Student: The target is a copper-binding protein from Bacteroidota, possibly a single domain of it: MSIAQMQFNPDTVTIQHGDTVVFTNKDLVDHDATALPDSAWTSGPLHPGDSWKLVPGTSTEYFCSIHVVMRGDIVVE

The starting binder is an antibody Fv: VH: EVQLQQSGAELVKPGASVKLSCTASGFTIIDYLMHWVKQRPEQGLEWIGRIRLKTRIIRYDPKFQGKATITADTSSNSAYLQVSSLTSEDTAVYYCARNELQSLKFDYWGQGTSVTVSS VL: DIQMTQTTSSLSASLGDRVTISCRASQDIKKALNWYQQKPDGTVKLLIYYADSLESGVPSRFSGSGSGTDYSLTISNLEQEDVATYFCQQVLLEPYTFGGGTKLEIK

Predicted complex (target, then binder):
């Protein structure tokens, strides 16, 4: 999935247990991906062009902690 | 022409339950979060909770846990709020509203449903 | 929970006036704040989102400002149709709490 135009694209991704989600920052500003509500995981700062990999254990809502209106969902089936 | 059409006013007795509906037109609720908001007479707005239809994840303000139950039905394009064990404190207008996951603005609201709990 | 405070519960102003309605959060909400208008008939409309972005179809005499914990809604050139109660709402973290409202009247 890609971070572009101040959005997570797609905003909702459905995966199977054990699948990897890759976040790639294609914007010209820093972003992150941080689990809601307790920050159980975070990518930390992703500079333009950076990627980060996650193997989610459970379905999780997340956001960019830098741009807090950017929200996404990972659904683990 | 986005609309949220809510069910009609309710006059109910203490201890009963009521189920309110919010039917969407001009969009499909599966792509949105559907929220419920309470307004008691001469009081502010209280967020009750929401359902994310795509994931079916439901969240409540802890104050409404056990009091409110949120459901939805994608085939009827409707969200529902059930309020149980009614007391005078449940007399209020109840609103539904929507947001897109990535915009956090409640851009459309239903017209509100008045619930009166009378002995 | 994040508490939202509108210390002015009612406000009286004249047609053509400029009024400012304040809203304070109990913690930094990073501009995750919306403003709503509730008409006397109960109709609720979004005016401003993300503290300072004007919703489509809302007159440009409405504007929002603020950051951190302190936010404001400004109505310029007040019109009769602006008689309403105005609410702020934080949307950073659930529960998405509202301010107590500011009722605007024309004197």
């Amino acid at each position: 999935m890609s971070i572009a135009q101040m959005q997570f694209n797609p905003d909702t991704v459905t995966i199977q247990h054990g699948d990897t989600v890759v976040f790639t920052n294609k914007d010209l500003v820093d972003h992150d991906a941080t689990a809601l509500p307790d920050s159980a995981w975070t990518s930390g700062p992703l500079h333009p062009g950076d990627s980060w990999k996650l193997v989610p254990g459970t379905s999780t809502e997340y956001f960019c902690s830098i741009h807090v209106v950017m929200r996404g969902d990972i659904v683990v089936e | 022409e986005v609309q949220l059409q809510q069910s009609g006013a309710e006059l109910v007795k203490p201890g009963a339950s009521v189920k309110l509906s919010c039917t969407a037109s001009g969009f499909t609720i599966i792509d949105y979060l559907m929220h419920w908001v309470k307004q008691r007479p001469e009081q502010g707005l209280e967020w009750i909770g929401r359902i994310r239809l795509k994931t079916r994840i439901i969240r409540y303000d802890p104050k409404f846990q056990g009091k409110a139950t949120i459901t939805a039905d994608t085939s009827s394009n409707s969200a529902y709020l059930q309020v149980s064990s009614l007391t005078s404190e449940d007399t209020a207008v109840y609103y539904c509203a929507r947001n897109e996951l990535q915009s956090l603005k409640f851009d459309y609201w239903g017209q509100g449903t008045s619930v009166t709990v009378s002995s | 929970d994040i508490q939202m405070t509108q210390t002015t519960s009612s406000l009286s102003a004249s047609l053509g006036d400029r009024v400012t309605i304040s809203c304070r959060a109990s913690q930094d909400i990073k501009k995750a704040l919306n403003w709503y208008q509730q008409k006397p008939d109960g109709t609720v409309k979004l005016l401003i989102y993300y503290a300072d972005s004007l919703e489509s179809g809302v007159p440009s005499r409405f504007s929002g400002s603020g950051s951190g914990t302190d936010y404001s809604l400004t109505i310029s050139n007040l019109e009769q149709e602006d008689v309403a109660t105005y609410f702020c709402q934080q949307v950073l973290l659930e529960p998405y709490t509202f301010g107590g409202g500011t009722k605007l009247e024309i004197k």

What does the site look like?

Tutor: All structures and binding effects here are inferred by computation, not observed. H: and L: mark the binder's heavy and light chains, numbered sequentially rather than by an antibody scheme; target residues have no prefix.

The site combines acidic E61 and D73 on strands and D11 in a loop with R71 and the nonpolar loop residues V68 and V69. Initially, H:R50 forms a salt bridge with E61 and H:R52 with D73. CDR-H3 lies across D11, V69 and R71, while the light chain covers V68 and V69.

Student: What does H:L33Y/H:Q102N do?

Tutor: The modelled interface improves, making this design the incumbent, the one we build on. In CDR-H1, H:L33 has no stable contact, whereas tyrosine reaches E61 and D73 with hydrogen bonds. In CDR-H3, H:N102 gives up glutamine's contacts with Q7 and F8 and hydrogen-bonds to D11 and the R71 backbone. Both donors plausibly suit this acidic surface, but their contributions cannot be separated.

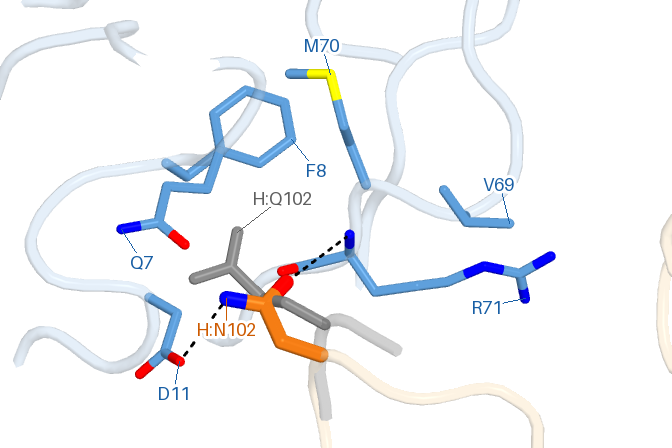
H:Q102N near Q7, F8, D11 and R71, with the old side chain gray, the new one orange and target residues blue. Only one of the repeated predictions is pictured each time, with dashes for its possible hydrogen bonds; the description keeps to bonds found in a majority of the models.

Student: And H:Y33T/H:N102Y, at the same positions?

Tutor: It comes out behind in the prediction. Threonine loses the hydrogen bonds to E61 and D73, probably for lack of reach. H:Y102 rests against Q7 and D11 without asparagine's hydrogen bonds.

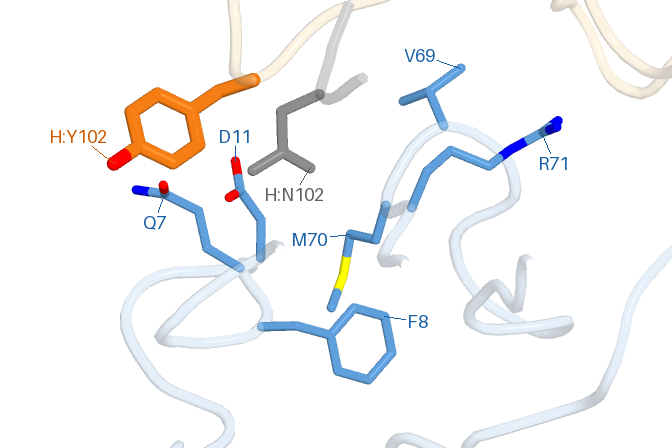
H:N102Y beside Q7, D11 and R71.

Student: How does H:R52H/H:K54S fare in CDR-H2?

Tutor: It is strongly disfavored by the calculation. Histidine hydrogen-bonds to E61 and D73, but arginine's D73 salt bridge and T12 hydrogen bond disappear. Position H:54 only grazes the target either way. Removing positive charge near an acidic patch may be the cost.

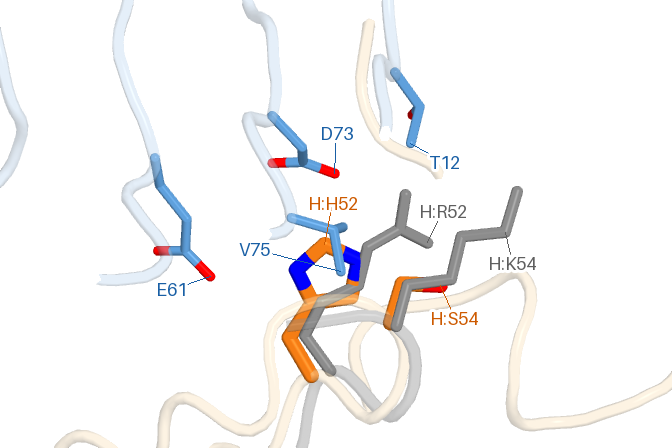
H:R52H/H:K54S with T12, E61, D73 and V75.

Student: What about H:K54V/L:Y96H?

Tutor: It comes out ahead in the prediction, and both substitutions carry forward. Valine, like lysine, only skims the surface near V75, and L:H96 in CDR-L3 loses tyrosine's faint touch on R71. Elsewhere, L:K30 gains a hydrogen bond to the S65 backbone while H:Y33 loses its bond to E61. These contacts do not clearly explain the gain.

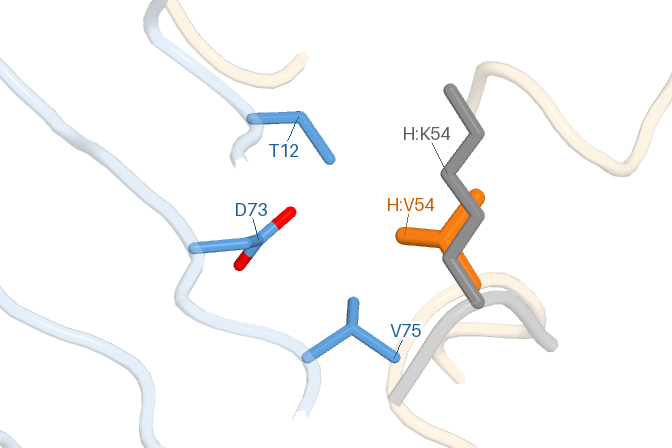
H:K54V near T12, D73 and V75.

Student: What happens with H:L104V/L:Y50E?

Tutor: The modelled interface deteriorates sharply. H:L104 in CDR-H3 lies against V69 and R71; the shorter valine reaches only R71. In CDR-L2, glutamate still meets V69, but offers a charge where there was an aromatic ring. Both changes plausibly leave V69 with poorer nonpolar cover.

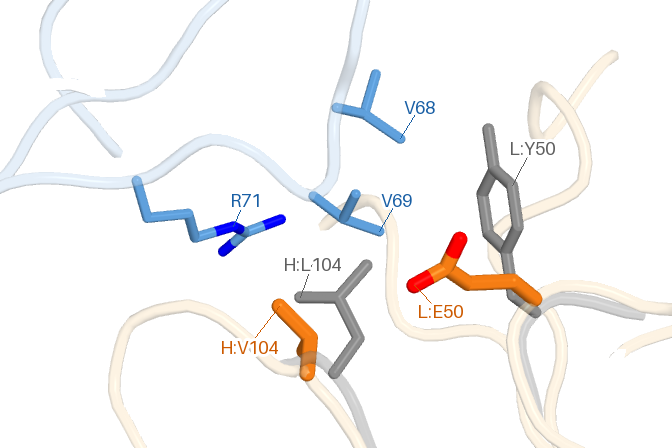
H:L104V/L:Y50E around V68, V69 and R71.

Student: And H:L101D/H:S103D in CDR-H3?

Tutor: It falls far behind in the prediction. In the incumbent, H:L101 lies over D11, R71, G72 and D73, while H:S103 has no persistent contact. The variant cannot be placed reliably, so its contacts are unknown. Repulsion from D11 and D73 is a reasonable guess.

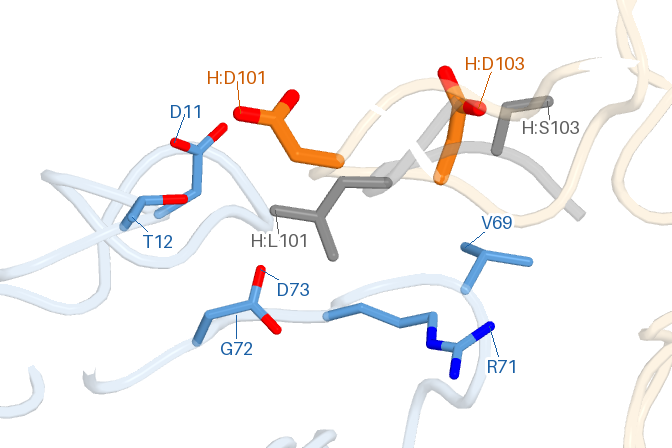
H:L101D/H:S103D with D11, V69, R71 and D73.

Student: How about H:N102L/L:L93I?

Tutor: The calculation heavily disfavors it. H:L102 still touches D11, but its side chain cannot supply asparagine's hydrogen bond, perhaps leaving that carboxylate covered without a partner. In CDR-L3, isoleucine loses a marginal contact with target L36 and P37. The bond from L:K30 to S65 also goes.

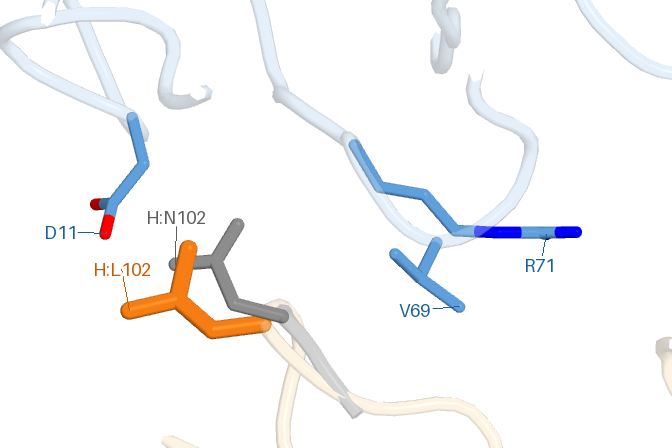
H:N102L next to D11, V69 and R71.

Student: What follows from H:I57Y/L:V91D?

Tutor: The modelled interface deteriorates greatly. H:I57 in CDR-H2 rests on E61, and tyrosine loses that contact. In CDR-L3, aspartate only brushes R71, as valine does, with no salt bridge. H:L101 also loses G72 and D73, and L:E94 comes near the like-charged E61, suggesting a wider disturbance of the fit.

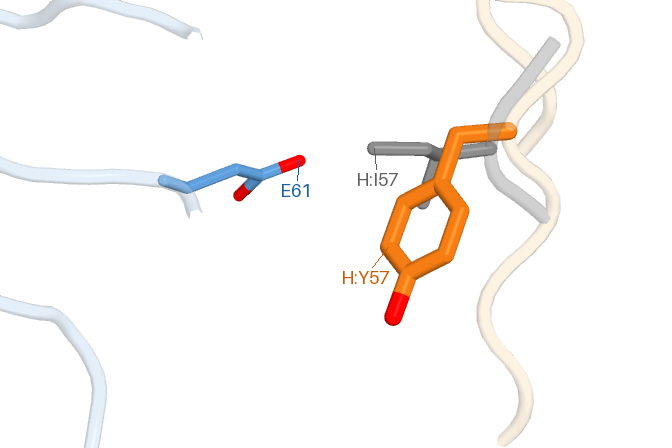
H:I57Y near E61, with the old binder superposed on the new pose.

Student: What about H:N99F/H:L101K?

Tutor: This design is favored by the calculation and becomes the incumbent. Lysine keeps leucine's packing against D11, R71, G72 and D73, adding salt bridges to D11 and D73 and a hydrogen bond to T12. A hydrocarbon stem with a positive tip seems well matched here. Nearby, H:Y33 gains a bond to D73 and H:V54 settles against V75. Position H:99, also in CDR-H3, has no stable target contact before or after, though it could contribute indirectly.

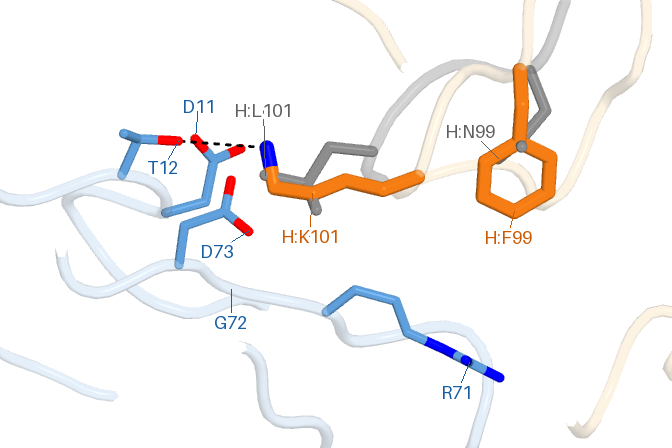
H:N99F/H:L101K with D11, T12, R71, G72 and D73.

Student: And H:V54E/H:S103Y?

Tutor: It comes out far behind in the prediction. Glutamate keeps valine's contact with V75, and tyrosine, like serine, hardly meets V69, so the contacts explain little. Negative charge near D73 or extra bulk in CDR-H3 might be responsible.

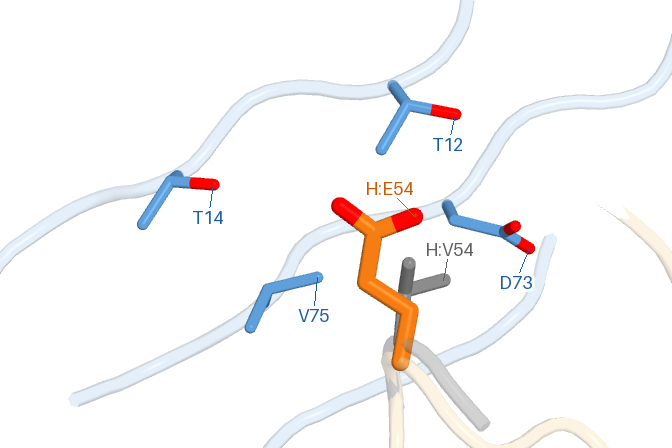
H:V54E among T12, T14, D73 and V75.

Student: How does H:K101L/L:L33F compare?

Tutor: The calculation disfavors it. Leucine retains R71 and G72 but loses lysine's salt bridges and T12 hydrogen bond. Neither residue at L:33, in CDR-L1, engages the target. This supports a role for lysine's charge, although the light-chain substitution prevents a clean test.

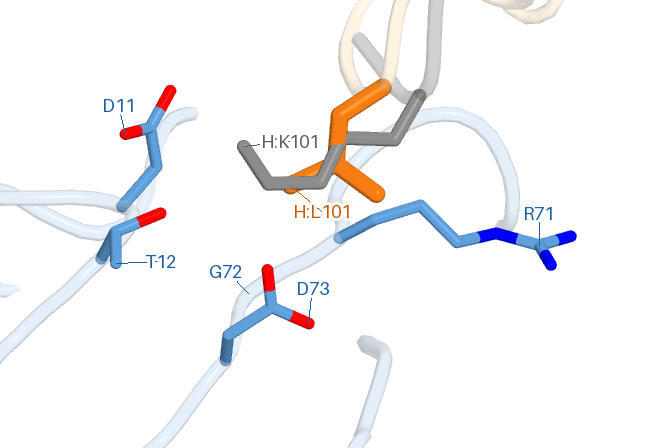
H:K101L facing D11, T12, R71, G72 and D73.

Student: What does H:I57R/H:R59M do in CDR-H2?

Tutor: The modelled interface deteriorates. H:R57 keeps the packing on E61 and adds a salt bridge to it, plus a hydrogen bond to the backbone of target L36. Methionine preserves H:R59's contact with P37. However, H:Y33 loses its bond to D73 and H:K101 its bond to T12. Attractive new contacts can apparently come at the expense of existing ones.

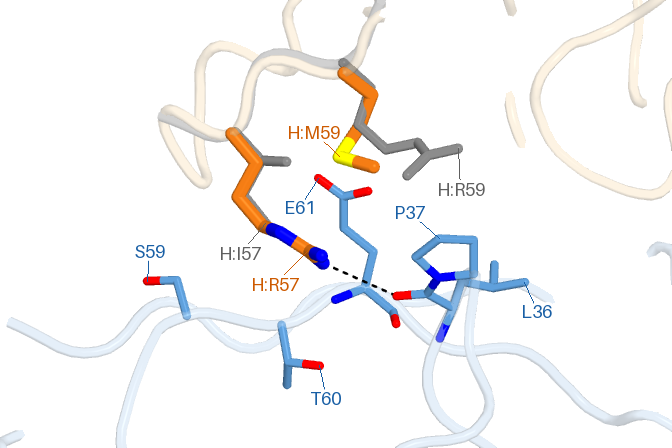
H:I57R/H:R59M beside target L36, P37 and E61.

Student: And H:R59Y/H:N102H?

Tutor: It trails the incumbent in the prediction. Tyrosine still meets P37, and histidine still hydrogen-bonds to D11. The cause may lie elsewhere: H:Y33 switches from D73 to E61, H:V54 loses its packing on V75, and H:K101 its packing on D73.

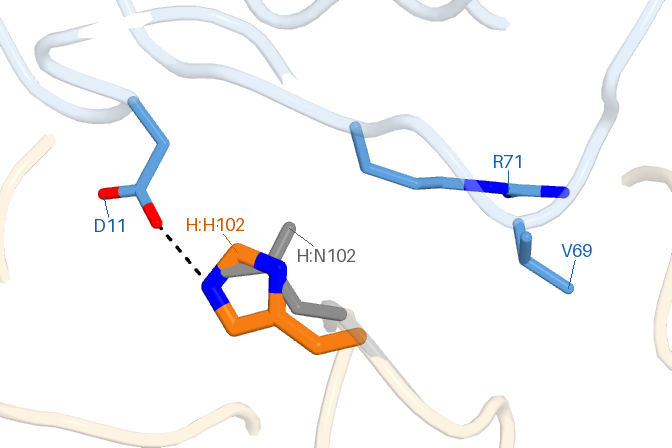
H:N102H with D11, V69 and R71.

Student: What about H:R59L/H:K101Y?

Tutor: It is strongly disfavored by the calculation. Leucine maintains the P37 contact. Tyrosine hydrogen-bonds to D11 and leans on R71, but a neutral ring cannot reproduce lysine's salt bridges, which probably matters. H:Y33 again trades D73 for E61.

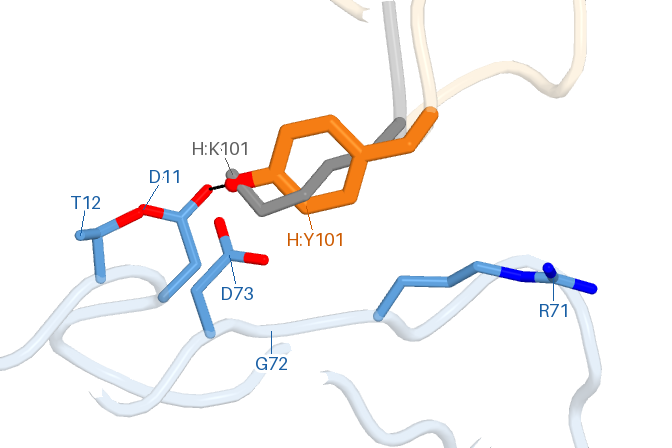
H:K101Y near D11, R71 and D73.

Student: How does H:R50L/H:L104I turn out?

Tutor: It comes out behind in the prediction. Leucine at H:50, in CDR-H2, abandons the E61 salt bridge, while H:I104 keeps contact with V69 and R71. H:R59 takes over the pairing with E61, but H:K101 loses its bridge to D73, so the compensation appears incomplete.

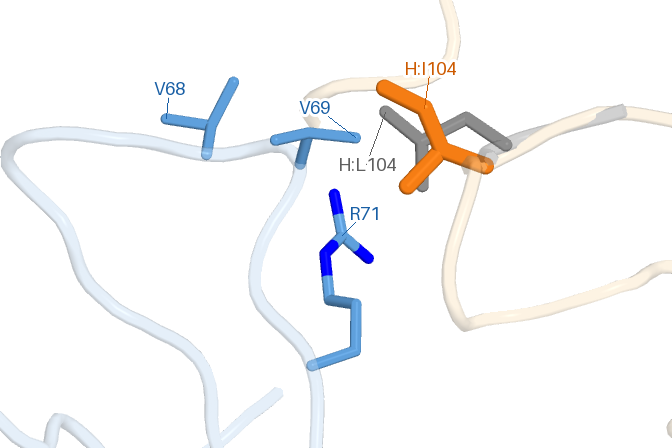
H:L104I alongside V68, V69 and R71.

Student: And H:K101T/L:Y50F?

Tutor: The modelled interface deteriorates. Threonine merely grazes V69 and R71, with none of lysine's links to D11, T12 and D73. Phenylalanine keeps tyrosine's V69 contact and adds V68, but any benefit seems too small to compensate.

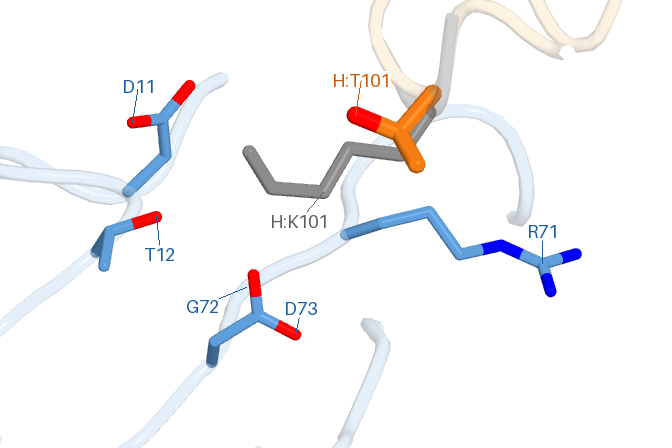
H:K101T with D11, T12, R71 and D73.

Student: What happens with H:R52K/H:K101V?

Tutor: The prediction puts it far behind. H:K52 preserves the D73 salt bridge but loses arginine's hydrogen bond to T12. H:V101 retains only R71 among lysine's partners. With H:Y33 and H:T55 also losing hydrogen bonds, the polar network over the acidic patch looks badly depleted.

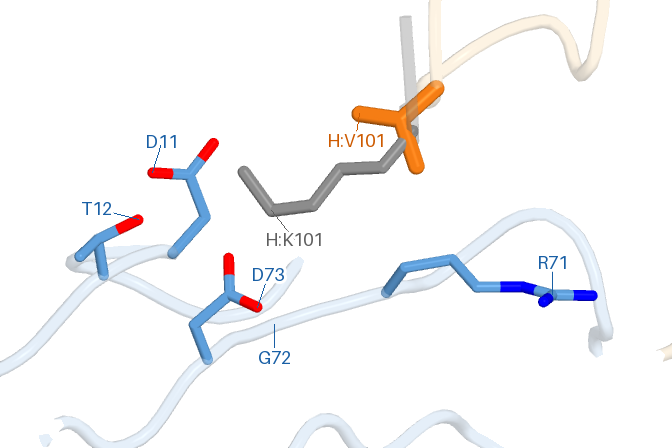
H:K101V beside D11, T12, R71 and D73.

Student: How about H:L104D/L:K30F?

Tutor: The calculation disfavors it by a wide margin. In the incumbent, H:L104 covers V69 and R71, and L:K30 in CDR-L1 rests on V68. No trustworthy binding arrangement emerges for the variant. Aspartate might seem a partner for R71, but it removes nonpolar surface beside V69, and both substitutions make the binder more negative. Either effect could contribute.

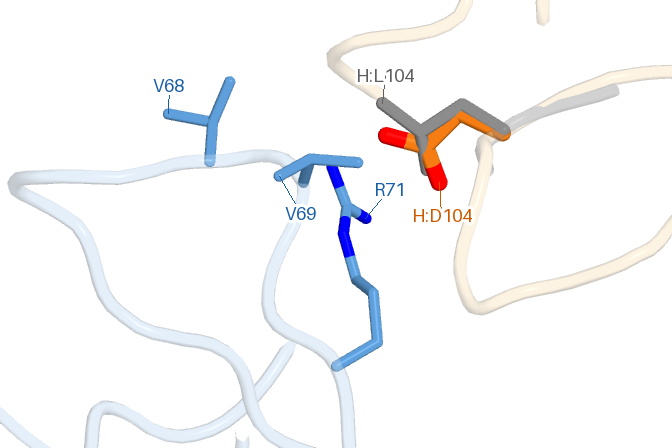
H:L104D near V68, V69 and R71, with the variant superposed on the earlier design's pose.

Student: Which design is best overall?

Tutor: The one carrying H:L33Y/H:K54V/H:N99F/H:L101K/H:Q102N/L:Y96H. It comes out far ahead of the start in the prediction, with a confidently modelled interface.

Its sequence is: VH: EVQLQQSGAELVKPGASVKLSCTASGFTIIDYYMHWVKQRPEQGLEWIGRIRLVTRIIRYDPKFQGKATITADTSSNSAYLQVSSLTSEDTAVYYCARFEKNSLKFDYWGQGTSVTVSS VL: DIQMTQTTSSLSASLGDRVTISCRASQDIKKALNWYQQKPDGTVKLLIYYADSLESGVPSRFSGSGSGTDYSLTISNLEQEDVATYFCQQVLLEPHTFGGGTKLEIK

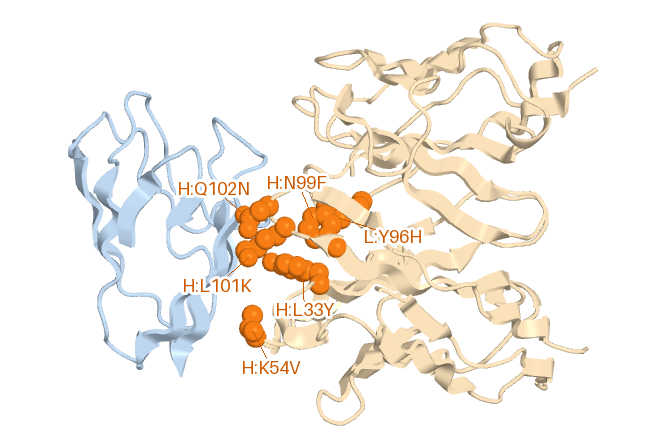
The final complex, with the target pale blue, the binder pale orange and side chains that differ from the start as orange spheres.

Student: So what does this target want from a binder?

Tutor: The predictions favor well-placed positive charges and hydrogen-bond donors over the acidic patch: lysine at H:101 between D11 and D73, arginine at H:52 for D73 and T12, and arginine at H:50 for E61. Around them, they favor tyrosine at H:33 reaching D73 and a compact asparagine at H:102 for D11, with H:T55 and H:I57 bordering E61.

They also favor nonpolar cover for the valines, with H:L104 and L:Y50 on V69, L:K30 and L:L92 against V68, and H:V54 on V75.

They disfavor designs that add acidic residues to these loops, remove the central positive charges, or gain a contact while disrupting its neighbors. Since the substitutions come in pairs, each single-position preference remains an inference.